Nanobody design against a polymerase nucleotidyl transferase domain

The target is a polymerase nucleotidyl transferase domain-containing protein from Acidobacteriota: MRTALDAIRENRDAILRIAAKYGALQVRVIGSVARGQARPDSDVDFLVTWREGTSLLDQAALILELEKLLGRKVDIASDGWVKPSIRESVYRDAIAL

The starting binder is a nanobody: QVKLEESGGGLVQAGRSLRLSCAASEHMENIPEMGWFRQAPGKERESVAVIKNSGGSTSYADSVKGRFTISRDNAKKTLYLQMNSLKPEDTAVYYCAALSKYFPNRISWGQGTQVTVSS

Predicted complex (target, then binder):
């Protein structure tokens, strides 16, 4: 059975190439897909670590291009300052690409 | 999360002007970047203009440079788009966007306001 995560892994190189174009340094899968609880057509949530100087434009462009690539809705959380109390839970389930 | 509400859209003749407003639900110091995006029928959503702080750095799509001006009023918690010399090609749903300062730094979108430019 092919999962949403399997589909993402099949596109790994393309996802990373597109993300790097917009200044991403790391891309992780988070949320229901990362926890193995997503349906095959579920929305995909990524956690992205950005190079200095990236902006709203870069994040929006990456969302839109990844939606086109994956044929499903995509959202992106930016990896920045995180309160210590929640950092552990956010990263615990994250799957690095 | 930040709630955004656009207003000011409508039907306008080519060559005329229109001003869009976007009211934000929180203090502007917590919203370091805001912008306007648009989506014409059958097309992908595209950026129109972005502003990083009140009176600060701005960026415009080539198709609107010299005609559109983005601004924000932090005291009124409002983002504006002044659209001059409108063309039929500017017809689209216009969306306000805000990038939150705090983790998870996600983009919040408004519901959109329709702008229709007749020739």
């Amino acid at each position: 059975m092919r999962t949403a995560l399997d589909a993402i892994r099949e596109n790994r190189d393309a996802i990373l190439r597109i993300a790097a174009k917009y200044g991403a340094l790391q891309v992780r899968v988070i949320g229901s897909v990362a926890r193995g609880q997503a349906r095959p057509d579920s929305d995909v949530d990524f956690l992205v670590t950005w190079r200095e100087g990236t902006s709203l434009l870069d994040q929006a462009a990456l969302i839109l291009e990844l939606e086109k690539l994956l044929g499903r809705k995509v959202d992106i959380a930016s990896d920045g300052w995180v309160k210590p109390s929640i950092r552990e839970s956010v990263y615990r389930d994250a799957i690095a690409l | 999360q930040v709630k955004l509400e656009e207003s000011g859209g409508g039907l306008v003749q080519a060559g005329r002007s229109l001003r869009l407003s976007c009211a934000a639900s929180e203090h502007m110091e917590n919203i370091p970047e805001m912008g306007w995006f648009r989506q014409a029928p059958g097309k992908e959503r595209e950026s129109v203009a972005v502003i990083k702080n009140s009176g600060g750095s701005t960026s415009y799509a080539d198709s609107v440079k010299g005609r559109f001006t983005i601004s924000r009023d932090n005291a009124k918690k409002t983002l504006y788009l002044q659209m001059n010399s409108l063309k039929p090609e500017d017809t689209a749903v216009y969306y306000c966007a805000a990038l939150s300062k705090y983790f998870p730094n996600r983009i919040s979108w408004g519901q959109g306001t329709q702008v229709t430019v007749s020739s």

The site spans a helical stretch of the target from L56 to K68, strand residues D45 and D75 to S78, and loop residues including W81, V82, K83 and I86. Numbering is sequential along each chain, with no antibody scheme. All structures and outcomes here come from computational prediction of the interface, and none is measured. Mutations are in the binder, and each design is compared with the parent, the best design so far.

1. What does V50→F/I107→W do? V50 in CDR2 rests against target L56 and L57, and I107 in CDR3 against target L56, Q59 and A60. The design is predicted to bind far worse, and no reliable pose emerges. The aromatic rings may be too bulky against the helix, though neither mutation is tested alone.

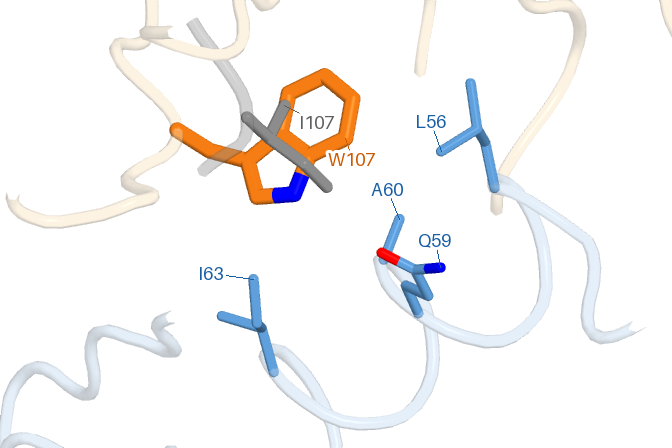
I107→W beside target L56, Q59, A60 and I63, with the old side chain gray, the new one orange and the target's residues blue. Only one of the repeated predictions is pictured each time, with dashes for its possible hydrogen bonds; the text goes by what most predictions agree on, which may be fewer bonds.

2. Can CDR1 take E33→R? E33 lies against target S55 and L56 and hydrogen-bonds to the L56 backbone. The mutation is computed to be highly unfavorable, leaving the binder's placement uncertain. Glutamate can accept a hydrogen bond from a backbone amide, a role arginine probably cannot fill.

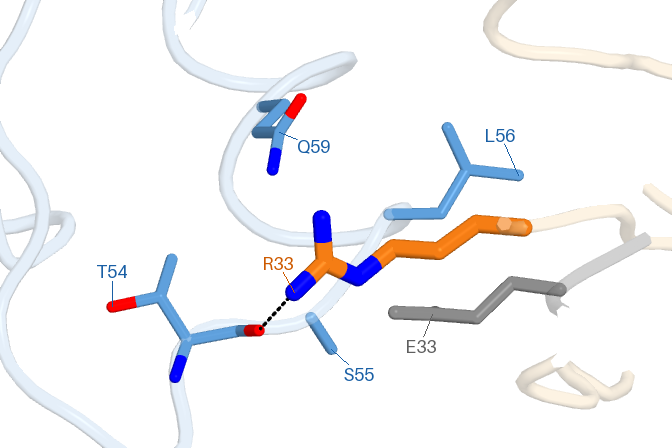
E33→R with target T54, S55, L56 and Q59.

3. How does F103→D/P104→I in CDR3 fare? F103 covers target V82, I86 and V90, and P104 touches target A77. This design is a poorer predicted binder. I104 reaches target A77 and I86, but D103 only grazes target W81, so lost hydrophobic cover is a plausible cost.

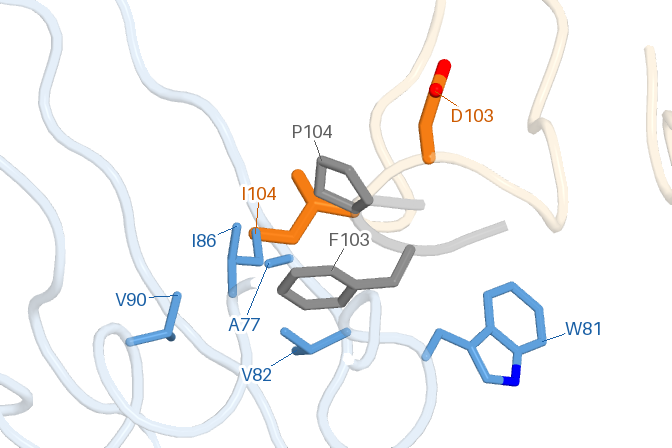
F103→D/P104→I near target A77, V82, I86 and V90, with the old binder laid onto the new pose.

4. What follows from L99→M/R106→K, both in CDR3? L99 touches target L56, while R106 forms salt bridges with target D45 and D75 and lies against D75 and A77. The pair is predicted to be very harmful, and the model finds no dependable pose. Lysine keeps the charge but may span the aspartates less well than arginine's broad guanidinium group. The methionine could also be responsible.

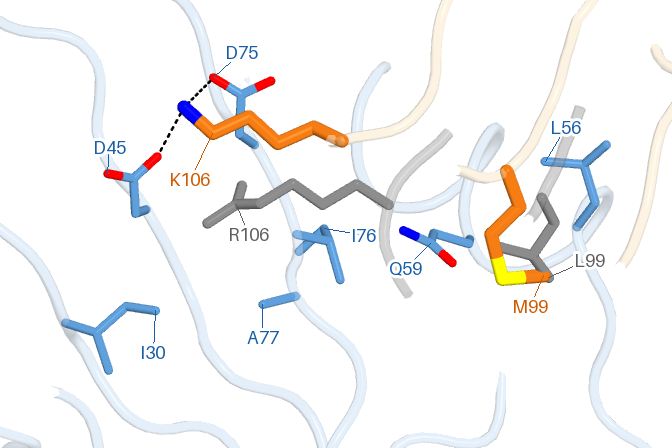
L99→M/R106→K with target D45, L56, D75 and A77.

5. And F103→D alone? It removes the ring that meets target V82, I86 and V90. The design is predicted to bind much worse and has no trustworthy pose. In this parent, a charged side chain apparently cannot replace the ring on that hydrophobic patch.

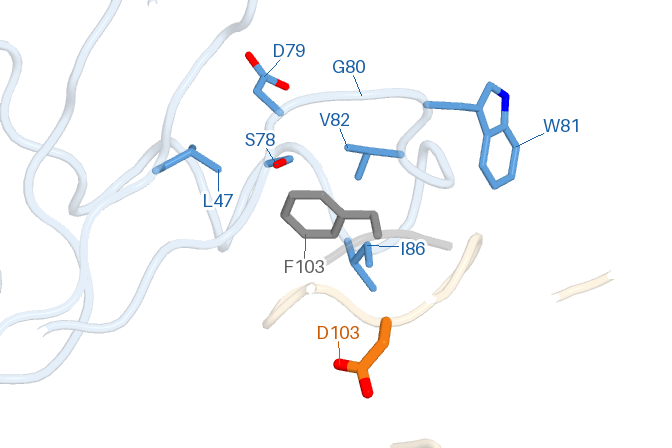
F103→D near target W81, V82 and I86, with the variant laid onto the earlier design's pose.

6. Where does P104→D/R106→N lead? P104 contacts target A77, and R106 bridges to target D45 and D75. Predicted binding is about the same, so the parent stays. D104 makes only glancing contact, while N106 hydrogen-bonds to the backbone of target I76 and S78. Binder F103 leaves its patch, and binder Y102 gains a backbone bond with target W81. These new bonds may offset the lost salt bridges.

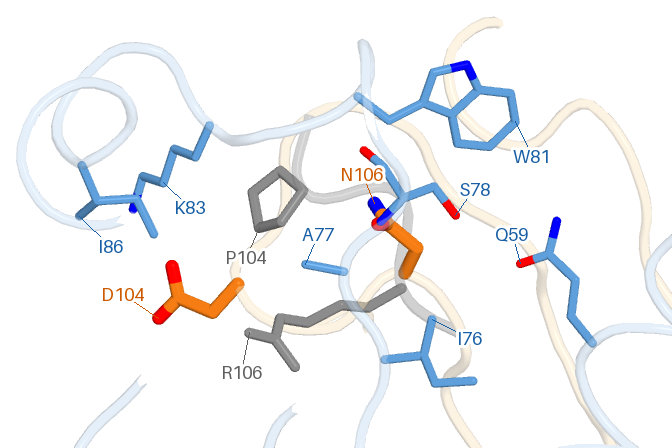
P104→D/R106→N with target I76, A77, S78 and W81.

7. What about P104→L/N105→E? P104 touches target A77, while its CDR3 neighbor N105 rests on target S78 and bonds through its backbone to target Q59. The design is predicted to bind better and becomes the parent. L104 covers target A77, V82 and I86, and E105 hydrogen-bonds to target S78 through both backbone and side chain. Binder F103 leaves target V82 and V90 and pairs its backbone with target K83. Leucine seems to take over the hydrophobic patch as the loop resettles, but the two mutations share the credit.

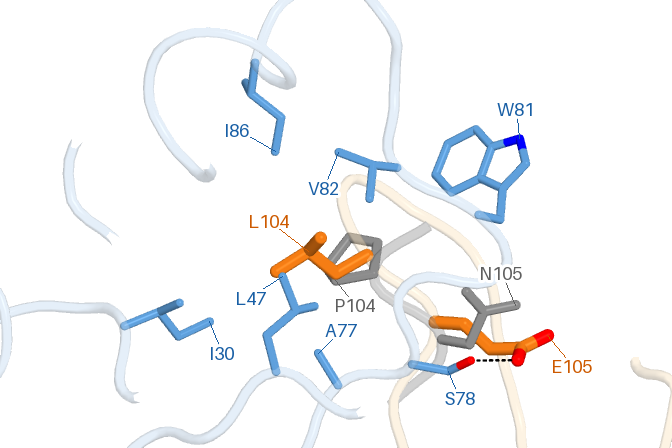
P104→L/N105→E with target A77, S78, V82 and I86.

8. Does Y102→F matter? Y102 in CDR3 only brushes target W81 and K83. The mutation is predicted to be harmless, with no gain, and is not kept. F102 makes the same faint contacts, suggesting that the hydroxyl contributes little.

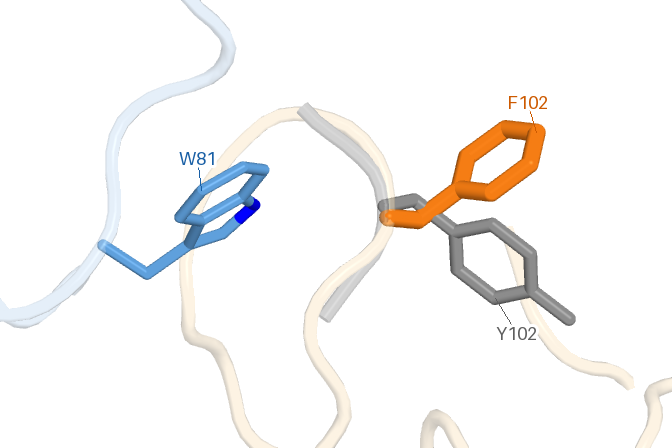
Y102→F beside target W81.

9. How does L104→F/E105→G compare? L104 sits on target A77, V82 and I86, and E105 bonds to target S78. The pair is computed to be roughly neutral, and the parent stands. F104 lies against target V82, K83 and I86, and the backbones of both new residues bond to target S78. Binder F103 loses its hold on target K83 and I86, so gains and losses may cancel.

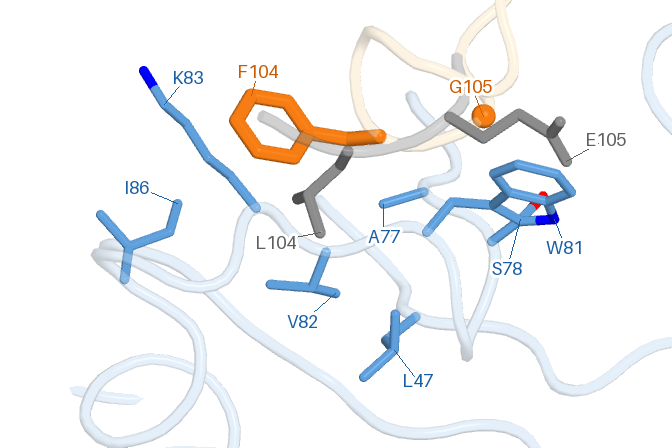
L104→F/E105→G with target S78, V82, K83 and I86.

10. What happens with R106→N by itself? The arginine pairs with target D45 and D75. This design is a far poorer predicted binder. N106 bonds to target I76 and S78, but the salt bridges vanish, binder E105 sits near the like-charged target D75, and binder L104 slips off target A77 and V82. Design 6 tolerated this mutation with different neighbors, so its cost probably depends on the surrounding loop.

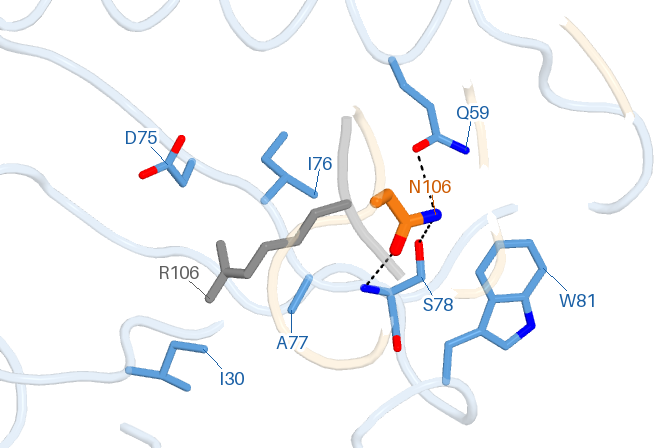
R106→N with target D75, I76, A77 and S78.

11. What does F103→D do in the current parent? F103 now lies against target K83 and I86 and shares a backbone bond with K83. The mutation is predicted to be helpful, and this design becomes the parent. D103 keeps the backbone bond and the I86 contact and adds a salt bridge to target K83, while the backbone of binder Y102 bonds to target W81. The likely difference from designs 3 and 5 is that L104 already covers the hydrophobic patch, with position 103 facing a lysine.

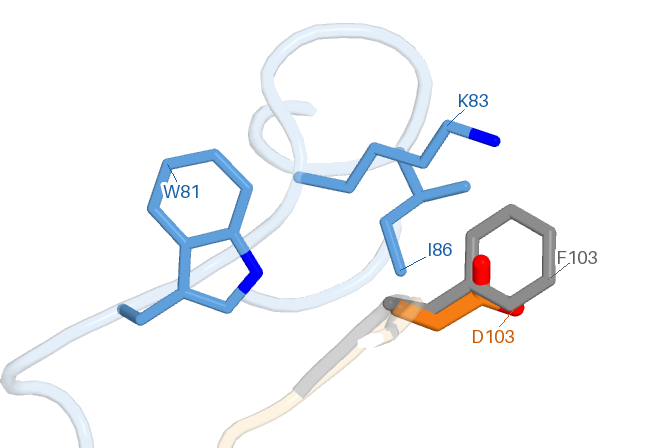
F103→D with target W81, K83 and I86.

12. What comes of P32→L/Y102→L? P32 in CDR1 has no lasting target contact, and Y102 bonds through its backbone to target W81. The pair is computed to be strongly unfavorable. Neither leucine holds a contact, and binder D103 loses target K83 and I86, which suggests that CDR3 is displaced.

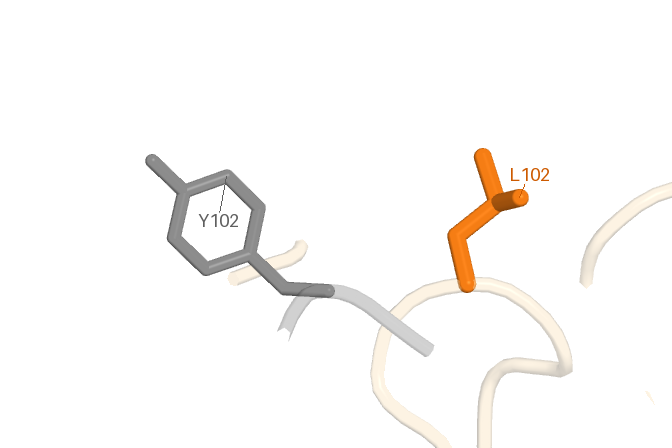
Y102→L, with the old binder laid onto the new pose and no target residue close enough to draw.

13. And Y102→L on its own? Y102 again starts with its backbone bond to target W81. The design is predicted to bind worse, though less severely than design 12, implying that P32→L adds harm there. The bond survives and binder I107 gains target I63, so the contacts do not explain the decline. Since phenylalanine was tolerated, an aromatic ring may help shape the loop.

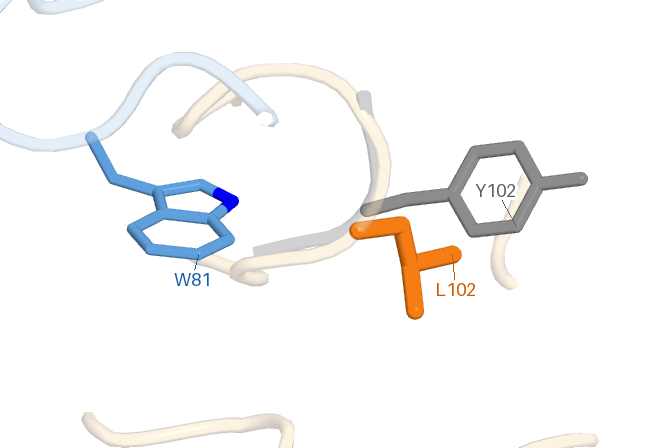
Y102→L beside target W81.

14. Does M28→T make a difference? M28 in CDR1 makes no persistent contact with the target. Predicted binding is essentially unchanged, and the parent remains. T28 also stays clear, as fits a position outside the interface.

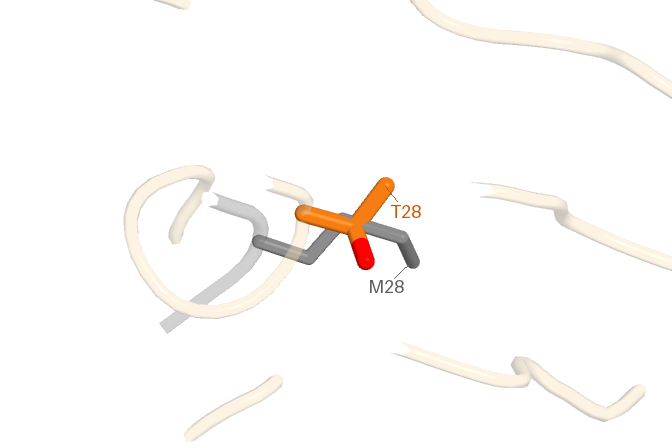
M28→T, with no target residue near enough to show.

15. What is the effect of N53→W/I107→L? N53 in CDR2 has no stable target contact, while I107 meets target L56, Q59 and A60. The pair is predicted to be harmful. W53 finds no partner, and L107 trades target Q59 for I63. These modest changes do not clearly explain the result or single out either mutation.

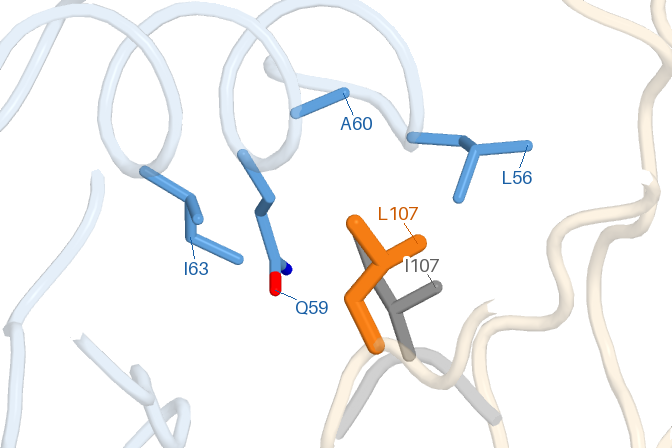
I107→L with target L56, Q59, A60 and I63.

16. How does E105→A turn out? E105 pairs its backbone with target S78 and W81, and its side chain bonds to S78. The design is a poorer predicted binder. A105 keeps the backbone bond to S78, but binder Y102 and D103 lose theirs to target W81 and K83. Glutamate may help position this loop, although glycine was tolerated alongside F104 in an earlier parent.

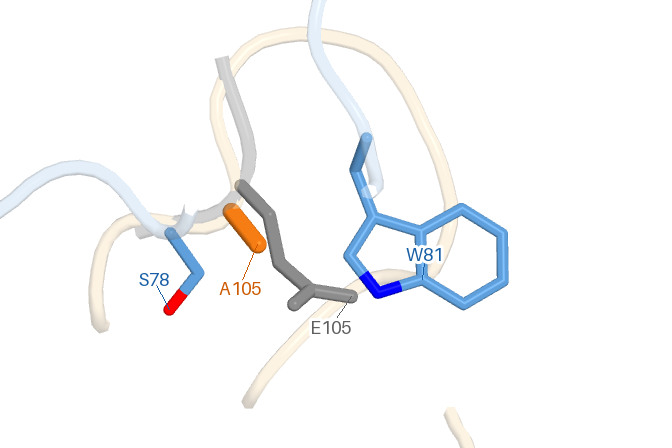
E105→A with target S78 and W81.

17. What does L104→I/I107→L bring? L104 covers target A77, V82 and I86, and I107 touches target L56, Q59 and A60. The pair is computed to be about neutral and is not carried forward. I104 loses target I86, while L107 adds target I63. Binder R106 loses its salt bridge to target D75, and binder E105 its side-chain bond to target S78. Similar hydrophobic side chains seem acceptable here, which hints that N53→W was the liability in design 15.

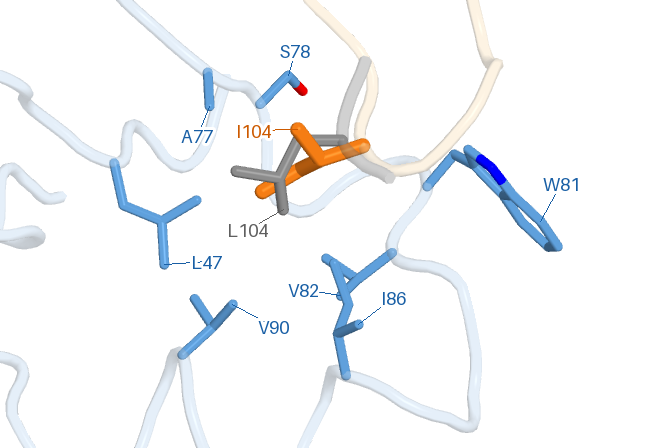
L104→I with target A77, V82 and I86.

The best overall is design 11, which carries F103→D/P104→L/N105→E. It is predicted to bind far better than the starting nanobody, with moderate confidence in the modelled interface. Its sequence is: QVKLEESGGGLVQAGRSLRLSCAASEHMENIPEMGWFRQAPGKERESVAVIKNSGGSTSYADSVKGRFTISRDNAKKTLYLQMNSLKPEDTAVYYCAALSKYDLERISWGQGTQVTVSS

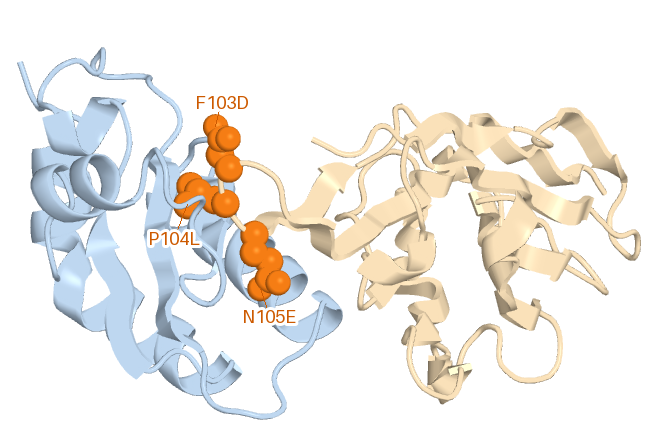
The final complex, with the target pale blue, the binder pale orange and the side chains that differ from the start as orange spheres.

For this target, the predictions favor a CDR3 that runs along target S78 to K83 with backbone hydrogen bonds. Binder position 104 suits a hydrophobic residue such as leucine, covering target A77, V82 and I86. In that setting they favor aspartate at 103 facing target K83, glutamate at 105 by target S78, arginine at 106 for target D45 and D75, and an aromatic residue at 102.

Along the target helix, they favor keeping binder E33 at the backbone of target L56 and medium-sized aliphatic residues at binder positions 50 and 107. Binder F37 against target L56 and A60, and binder E44 paired with target K68, also contribute contacts but are untested. The predictions argue against arginine at 33, bulky rings at 50 and 107 together, leucines at 32 and 102, replacing R106 in the final loop, and a charge at 103 before the neighboring residues have covered the hydrophobic patch.